Interviewer: What is the starting design, and how does it sit?

Designer: It is a helical minibinder of 90 residues, set against a DUF2098 domain-containing protein from unclassified Methanomassiliicoccales. All structures and binding outcomes here are computed, and none is measured.

Interviewer: The target sequence, possibly one domain of the protein, is: MEIGDYARYKNTGTVGRVVAKQQEAGVEWIELDNSLLYNAAYLEAASESDYKASSVKDRAVGLSLEEVEEMRKELMKAERHAFATGGGGG

The binder starts as: MSKISLRLLRSFERAARSDPDQIGQALADVLSQLAELEEFDPGAPAVRAILIRRLAAMEPDDKSFRNYEESKPEFASVVRREWRRRRRRQ

In silico complex, binder last:
Amino acid sequence: MEIGDYARYKNTGTVGRVVAKQQEAGVEWIELDNSLLYNAAYLEAASESDYKASSVKDRAVGLSLEEVEEMRKELMKAERHAFATGGGGG
Amino acid sequence: MSKISLRLLRSFERAARSDPDQIGQALADVLSQLAELEEFDPGAPAVRAILIRRLAAMEPDDKSFRNYEESKPEFASVVRREWRRRRRRQ
């Protein structure tokens, strides 16, 4: 699996594009463009078509536009308390 | 403690800031990765505890997390299944 390839995490179905690889403790770790790290053993090849379906529309299954907007408001409120101040109490 | 466990925590925080609509999916993926690390990295339970504590700090009102579960049942069931799996293994 090479940088620029499309991959799917088998456990949850997340699809992303490979942006980095690293070796640690005898395991190859793959970073996808969602910023998360994955054990390469649990990734499988995906297509550009799979990637576009997952990212352009965010097929977050069963979500309406109104539900997404309400969720965004709640998450933005939480981010102001936790992340906007650089971890605040951290 | 493995540097990978800490990098998973940091990658979750980064993903949650940049794409709030994917917080449930990112949480499910990170928890799944931590479960896989428990066989190799005795630090993985500590990272899980840190993640839970940081989520509680981001969402000081349990009602906000509960509202998330009600509005996004498919994502919530994945996260909840991972939560129950971890409890059962304890």

Which parts meet?

Designer: The binder's first helix lies along the target's Trp29, Leu36 and Leu37. Its second is more polar: Asp29, Ser32 and Glu36 form a hydrogen-bond network with the target's Tyr9, Asn11, Thr12, Thr14 and Tyr38. This design is our initial reference, the best so far, on which replacements are made and against which they are compared.

Interviewer: What happens with Ser32Phe and Met58Pro in the binder?

Designer: Predicted affinity is about the same. Ser32 hydrogen-bonds to the target's Tyr9 and Asn11, while phenylalanine rests against them and Thr12 in a different binding arrangement, perhaps compensating for the lost bonds. Position 58 stays off the interface. The reference stands.

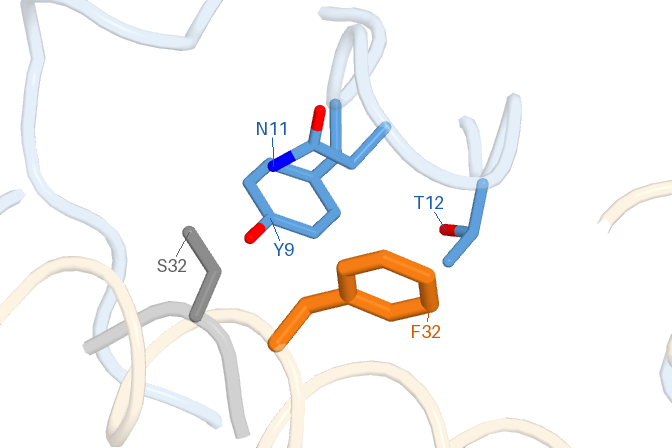
Ser32Phe by target Tyr9, Asn11 and Thr12, with the old side chain gray, the new one orange and target residues blue. The close-ups each come from a single predicted structure, whose polar contacts are dashed; the text goes by what most predictions agree on, which may be fewer bonds.

Interviewer: And Ile4Arg with Arg14Glu?

Designer: That design is expected to be a much weaker binder. Ile4 normally lies against the target's Glu24 and Trp29, and Arg14 against its Ser35. The model cannot place the variant reliably, so blaming a charge beside the tryptophan ring is only a guess.

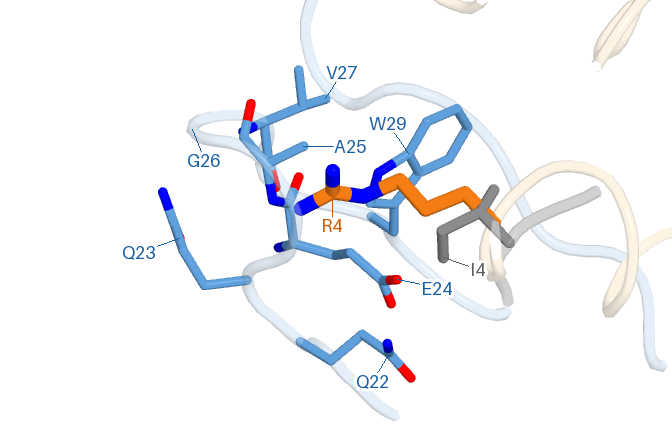
Ile4Arg, overlaid on the earlier pose, near target Glu24 and Trp29.

Interviewer: How about Ala15Leu and Gln33Tyr?

Designer: Predicted affinity is far lower. In the reference, Ala15 touches the target's Leu36, while Gln33 fits against its Tyr9 and Tyr38 and bonds to its Leu37 backbone. No dependable complex emerges, and either larger side chain might crowd the interface.

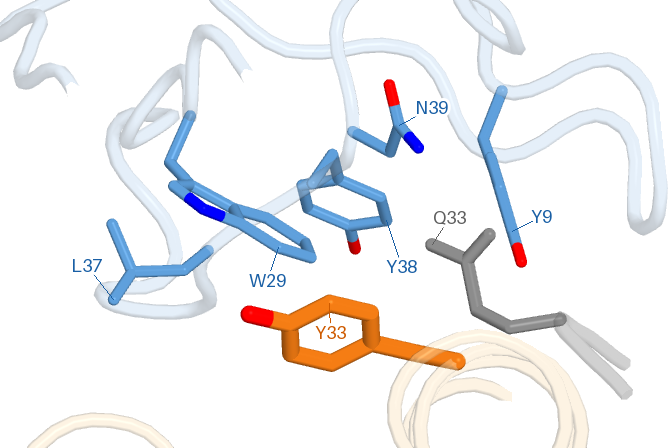
Gln33Tyr near target Tyr9, Leu37 and Tyr38.

Interviewer: Take Arg7Lys, Ser11Val, Ser32Glu and Ser71Asp.

Designer: By the model, this one is less likely to bind, and its placement is uncertain. It disturbs Arg7, which hydrogen-bonds to the target's Gln22, Ser11, which sits against the target's Leu36, and Ser32 in the polar network. Their effects can't be separated.

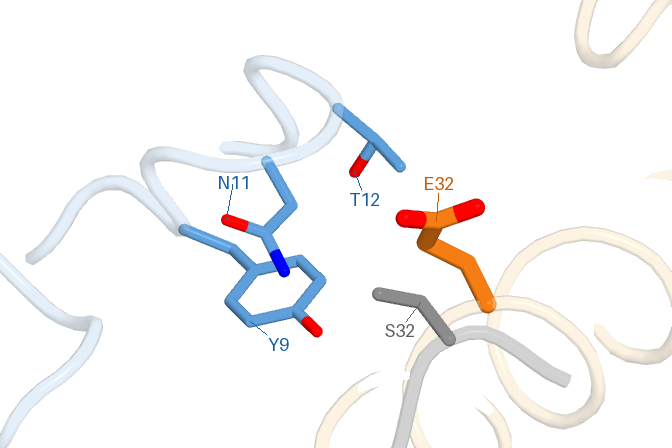
Ser32Glu, overlaid on the earlier pose, near target Tyr9, Asn11 and Thr12.

Interviewer: What about Ile4Ala, Ala16Ile, Glu36Gln and Leu37Phe?

Designer: Predicted affinity is lower, and the binder sits differently. Ala4 no longer reaches the target's Glu24 and Trp29. Gln36 keeps the hydrogen bond to the target's Asn11 but drops the one to Tyr9. Phe37 still meets the target's Trp29, so the losses at 4 and 36 seem likelier causes.

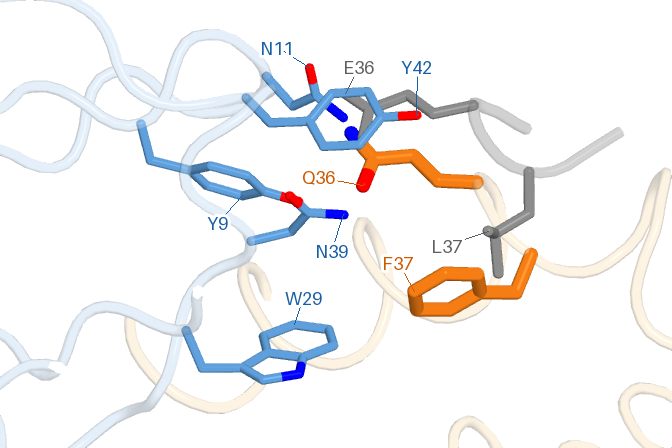
Glu36Gln and Leu37Phe near target Tyr9, Asn11, Trp29 and Tyr42.

Interviewer: And Glu13Met, Gln22Trp, Gln25Glu and Ser64His?

Designer: This is expected to be a weaker binder. It slides and finds new contacts, including Met13 with the target's Val68 and Arg72, Trp22 with its Asn34, and His64 around its Val61. But Glu25 loses glutamine's hydrogen bond to the target's Thr14. Extra contacts need not mean a better design.

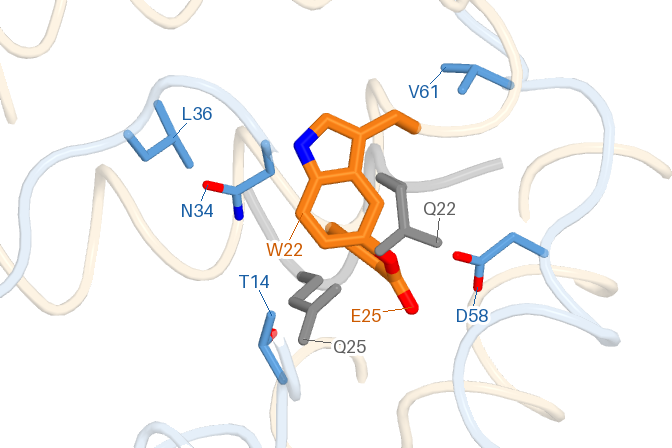
Gln22Trp and Gln25Glu near target Thr14, Asn34 and Asp58.

Interviewer: How do Ser11Glu, Glu13Gln and Glu36Gln fare?

Designer: The design is far less likely to bind, by the model, which offers no trustworthy placement. Glu11 would put a charge beside the target's nonpolar Leu36, and Gln36 again alters the polar network. Either could matter.

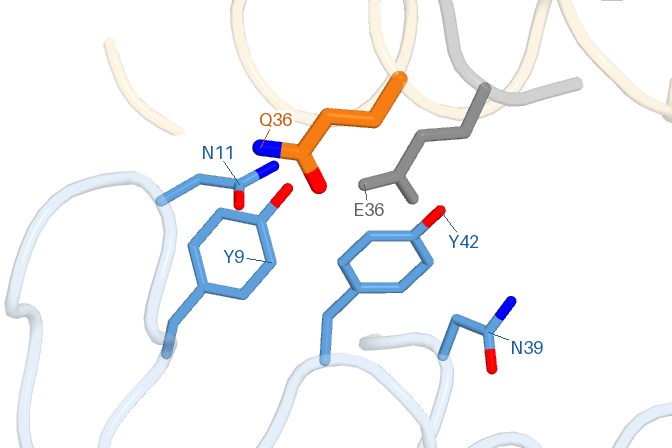
Glu36Gln, overlaid on the earlier pose, near target Tyr9, Asn11 and Tyr42.

Interviewer: What of Gln33Trp with Ser71Tyr?

Designer: Predicted affinity is much lower, again without a reliable complex. The binder's Ser71 has no lasting contact to lose. Both designs with an aromatic ring at 33 fare badly, suggesting little room beside the target's Tyr9 and Tyr38.

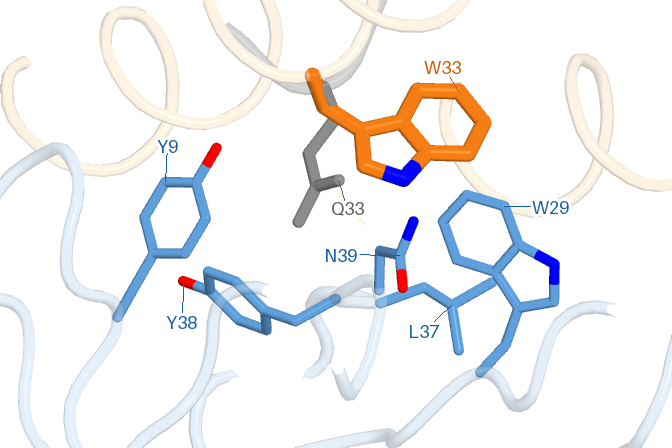
Gln33Trp, overlaid on the earlier pose, near target Tyr9, Leu37 and Tyr38.

Interviewer: Now Ile4Met, Ser18Lys, Gln25Arg and Ala56Arg?

Designer: This design is expected to be a stronger binder and becomes the reference. It docks differently, with flexible, nonpolar Met4 preserving the contacts to the target's Glu24 and Trp29. Arg25 lies against the target's Thr14 and bonds to its Thr12 backbone, and Lys18 grazes its Asp33 and Ser35. Arg56 stays clear. Long, positive side chains may suit this region, with the target's Asp33 and Asp58 nearby, but none is tested alone.

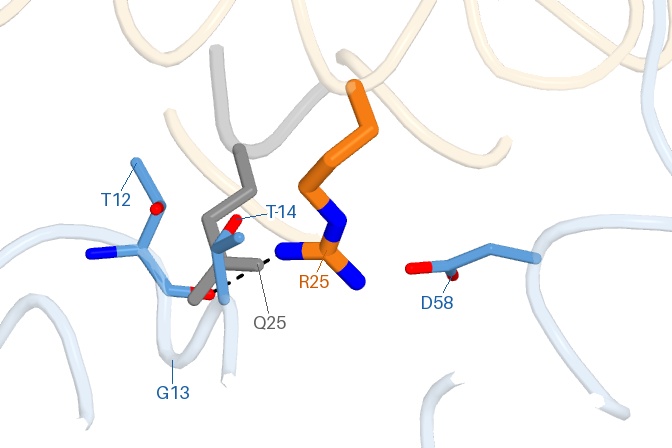
Gln25Arg near target Thr12, Thr14 and Asp58.

Interviewer: On that background, what do Gln33Ala, Leu55Ala and Arg81Glu do?

Designer: Predicted affinity is higher, and all three carry forward. Ala33 keeps a backbone hydrogen bond to the target's Tyr9 but gives up glutamine's contacts with its Leu37, Tyr38 and Asn39. As the binder moves, Glu36 trades its bond to the target's Tyr42 for one to Tyr9. A small residue at 33 may let the helix settle, though 55 and 81, both off the interface, could contribute.

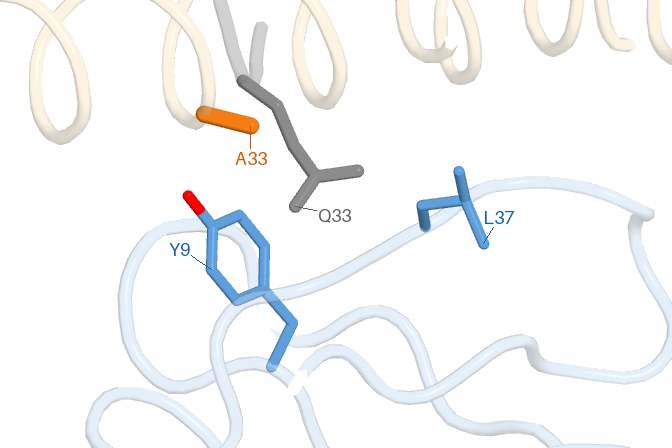
Gln33Ala near target Tyr9 and Leu37.

Interviewer: And Gly24Leu with Ala44Ile?

Designer: By the model, it is more likely to bind, so it becomes the reference. Gly24 only skims the target's Leu63 and Met71, and neither new side chain holds a contact. The binder repositions, gaining a salt bridge from Arg48 to the target's Glu74 and losing one from Arg25 to its Asp58. Leucine favors helices more than glycine does, so the benefit may be indirect.

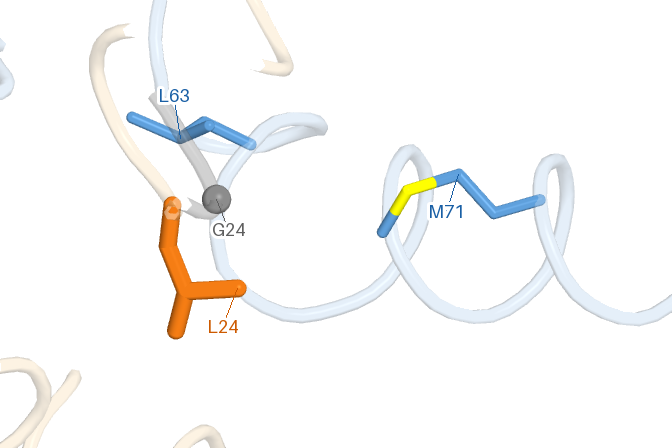
Gly24Leu near target Leu63 and Met71.

Interviewer: What about Ser11Leu, Glu36Arg and Glu82Ala?

Designer: That is expected to be a far weaker binder, with no credible placement. Ser11 nestles against the target's Leu36 and Leu37, where leucine may not fit. Arg36 reverses the charge of a residue that hydrogen-bonds to the target's Tyr9 and Asn11.

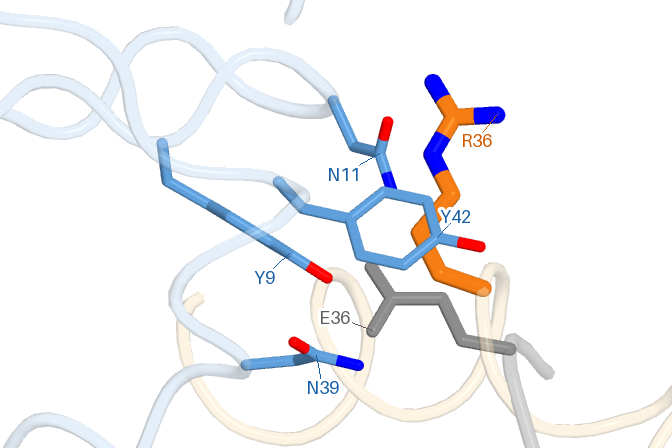
Glu36Arg, overlaid on the earlier pose, near target Tyr9, Asn11 and Tyr42.

Interviewer: Consider Val30Gln, Ser32Trp and Glu82His.

Designer: Predicted affinity is far lower. In a changed arrangement, Gln30 meets the target's Leu36, His82 its Met71, and Trp32 its Tyr9, Asn11, Thr12 and Leu75. Serine's hydrogen bonds are gone, however, and the added surface apparently doesn't compensate.

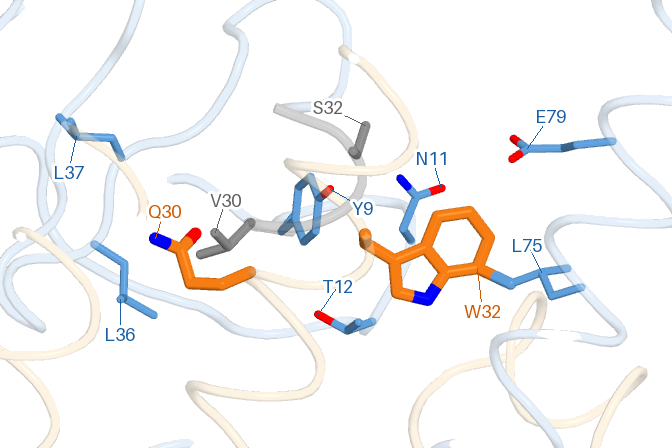
Ser32Trp and Val30Gln near target Tyr9, Asn11, Leu36 and Leu75.

Interviewer: And Arg7Ser, Arg25Asn, Leu37His and Ser71Asn?

Designer: The model makes it less likely to bind. Shortening the arginines removes hydrogen bonds to the target's Gln22 and Thr14, a plausible cost. His37 still touches the target's Trp29, but Met4 slips away from the target's Leu37.

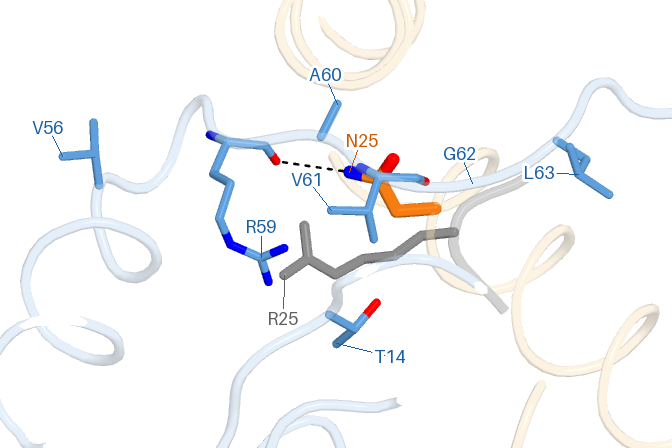
Arg25Asn near target Thr14 and Arg59.

Interviewer: How about Ala28Met, Lys72Ala and Glu82Leu?

Designer: Predicted affinity hardly changes, and the reference stays. Ala28 rests on the target's Leu63, whereas Met28 merely brushes its Thr12. Position 72 remains marginal. The Arg48 salt bridge disappears, so it may be dispensable.

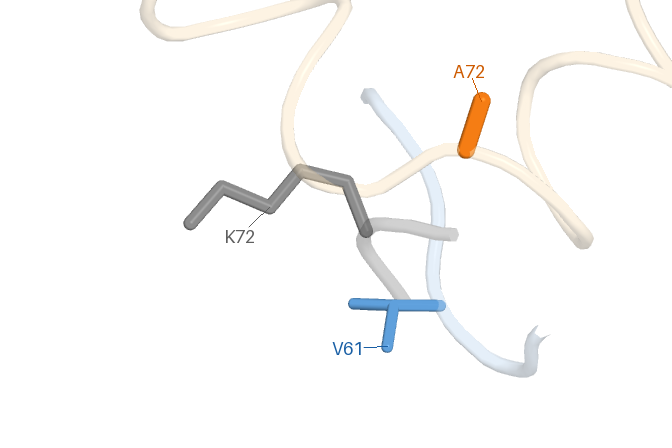
Lys72Ala near target Val61.

Interviewer: What do Lys3Gln, Ala28Gln and Phe75Ile give?

Designer: It is about as likely to bind, by the model, and isn't adopted. Gln28 leans on the target's Thr12 instead of Leu63, and Ile75 gives up phenylalanine's contact with the target's Ser64. The Arg48 bridge goes too, as does Ile52's contact with the target's Leu75. This side of the interface seems adaptable.

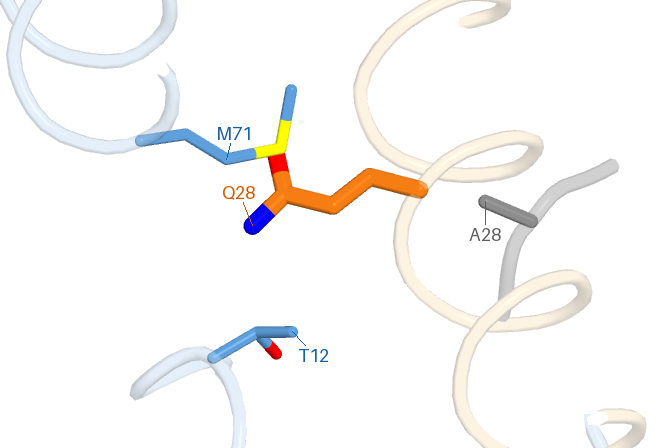
Ala28Gln near target Thr12 and Met71.

Interviewer: What if Ser32Phe and Met58Pro are made on the current reference?

Designer: Now the design is expected to be a much weaker binder. As before, Phe32 swaps hydrogen bonds for nonpolar contact around the target's Tyr9, Asn11 and Thr12, and the binder docks differently. This reference may depend more on serine, or tolerate a proline in its third helix less well. A neutral result needn't transfer between backgrounds.

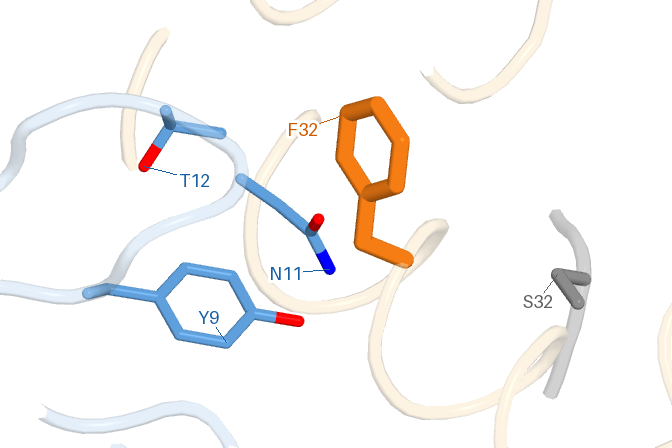
Ser32Phe near target Tyr9, Asn11 and Thr12.

Interviewer: And Arg14Ala, Ala28Val and Tyr68Lys?

Designer: Predicted affinity is lower. Positions 28 and 68 both leave the target's Leu63, while 14 still skims its Ser35. Met4, Arg48 and Ile52 also lose contacts. Several of these losses occur in designs that hold level, so the contacts don't clearly explain this one.

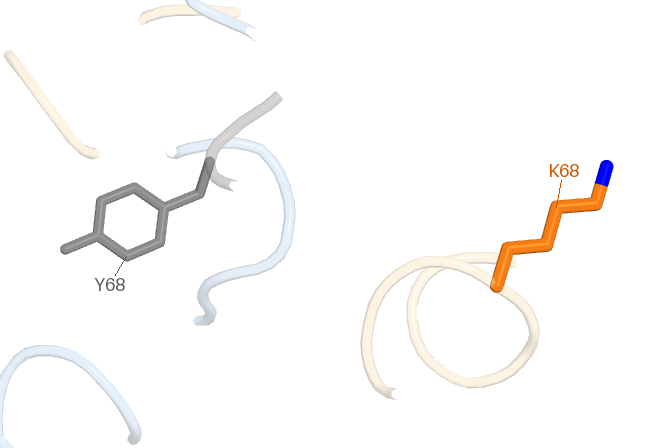
Tyr68Lys, with no target residue close enough to be drawn.

Interviewer: What about Glu36Arg with Tyr68Phe?

Designer: It is much less likely to bind, by the model. Arg36 still lies against the target's Tyr42 but loses the hydrogen bonds to its Tyr9 and Asn11. Phe68 gives up only a faint touch on the target's Leu63, so I suspect the loss of glutamate, whose carboxylate accepts hydrogen bonds well.

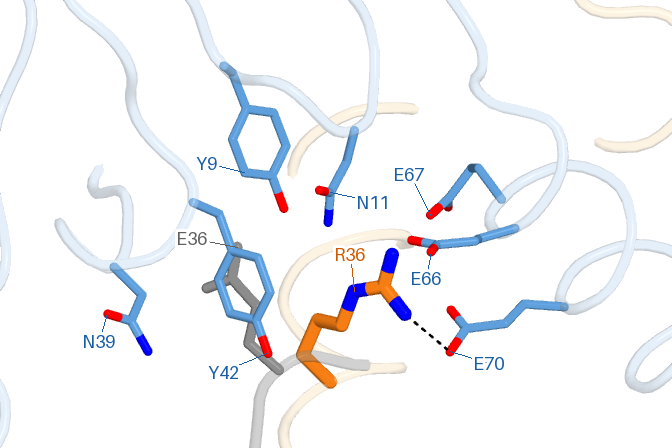
Glu36Arg near target Tyr9, Asn11 and Tyr42.

Interviewer: Which design comes out best overall?

Designer: The one carrying Ile4Met, Ser18Lys, Gly24Leu, Gln25Arg, Gln33Ala, Ala44Ile, Leu55Ala, Ala56Arg and Arg81Glu. Its predicted affinity is far higher than the starting design's, and its interface is confidently modelled.

Its sequence is: MSKMSLRLLRSFERAARKDPDQILRALADVLSALAELEEFDPGIPAVRAILIRRARAMEPDDKSFRNYEESKPEFASVVREEWRRRRRRQ

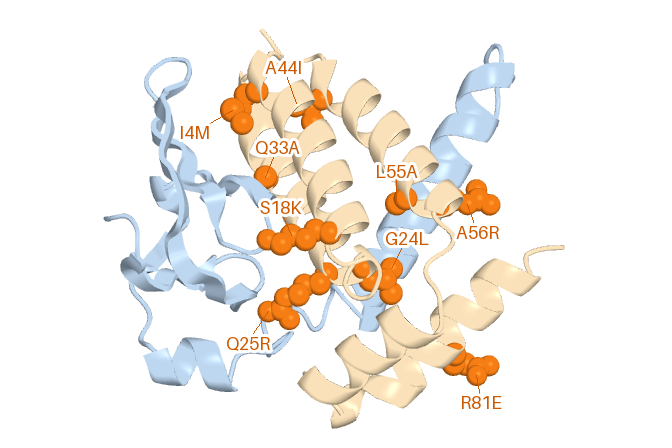
The final complex, with the target pale blue, the binder pale orange and side chains that differ from the start as orange spheres.

Interviewer: So what does this target want from a binder?

Designer: The predictions favor short hydrogen-bonding side chains against the target's Tyr9, Asn11, Thr12, Thr14 and Tyr38: the binder's Asp29, which is never varied, Ser32 and Glu36. They favor nonpolar Met4, Leu8 and Leu37 around the target's Trp29, small residues at binder positions 11, 15 and 33, and arginines at 7 and 25 reaching the target's Gln22 and Thr14. Positions 28 and 75 look more forgiving.

They argue against aromatic rings at 33, bulk at 11 or, in the improved design, at 32, arginine or alanine at 4, and glutamine or arginine at 36. Since the replacements come in groups, each of these preferences remains an inference.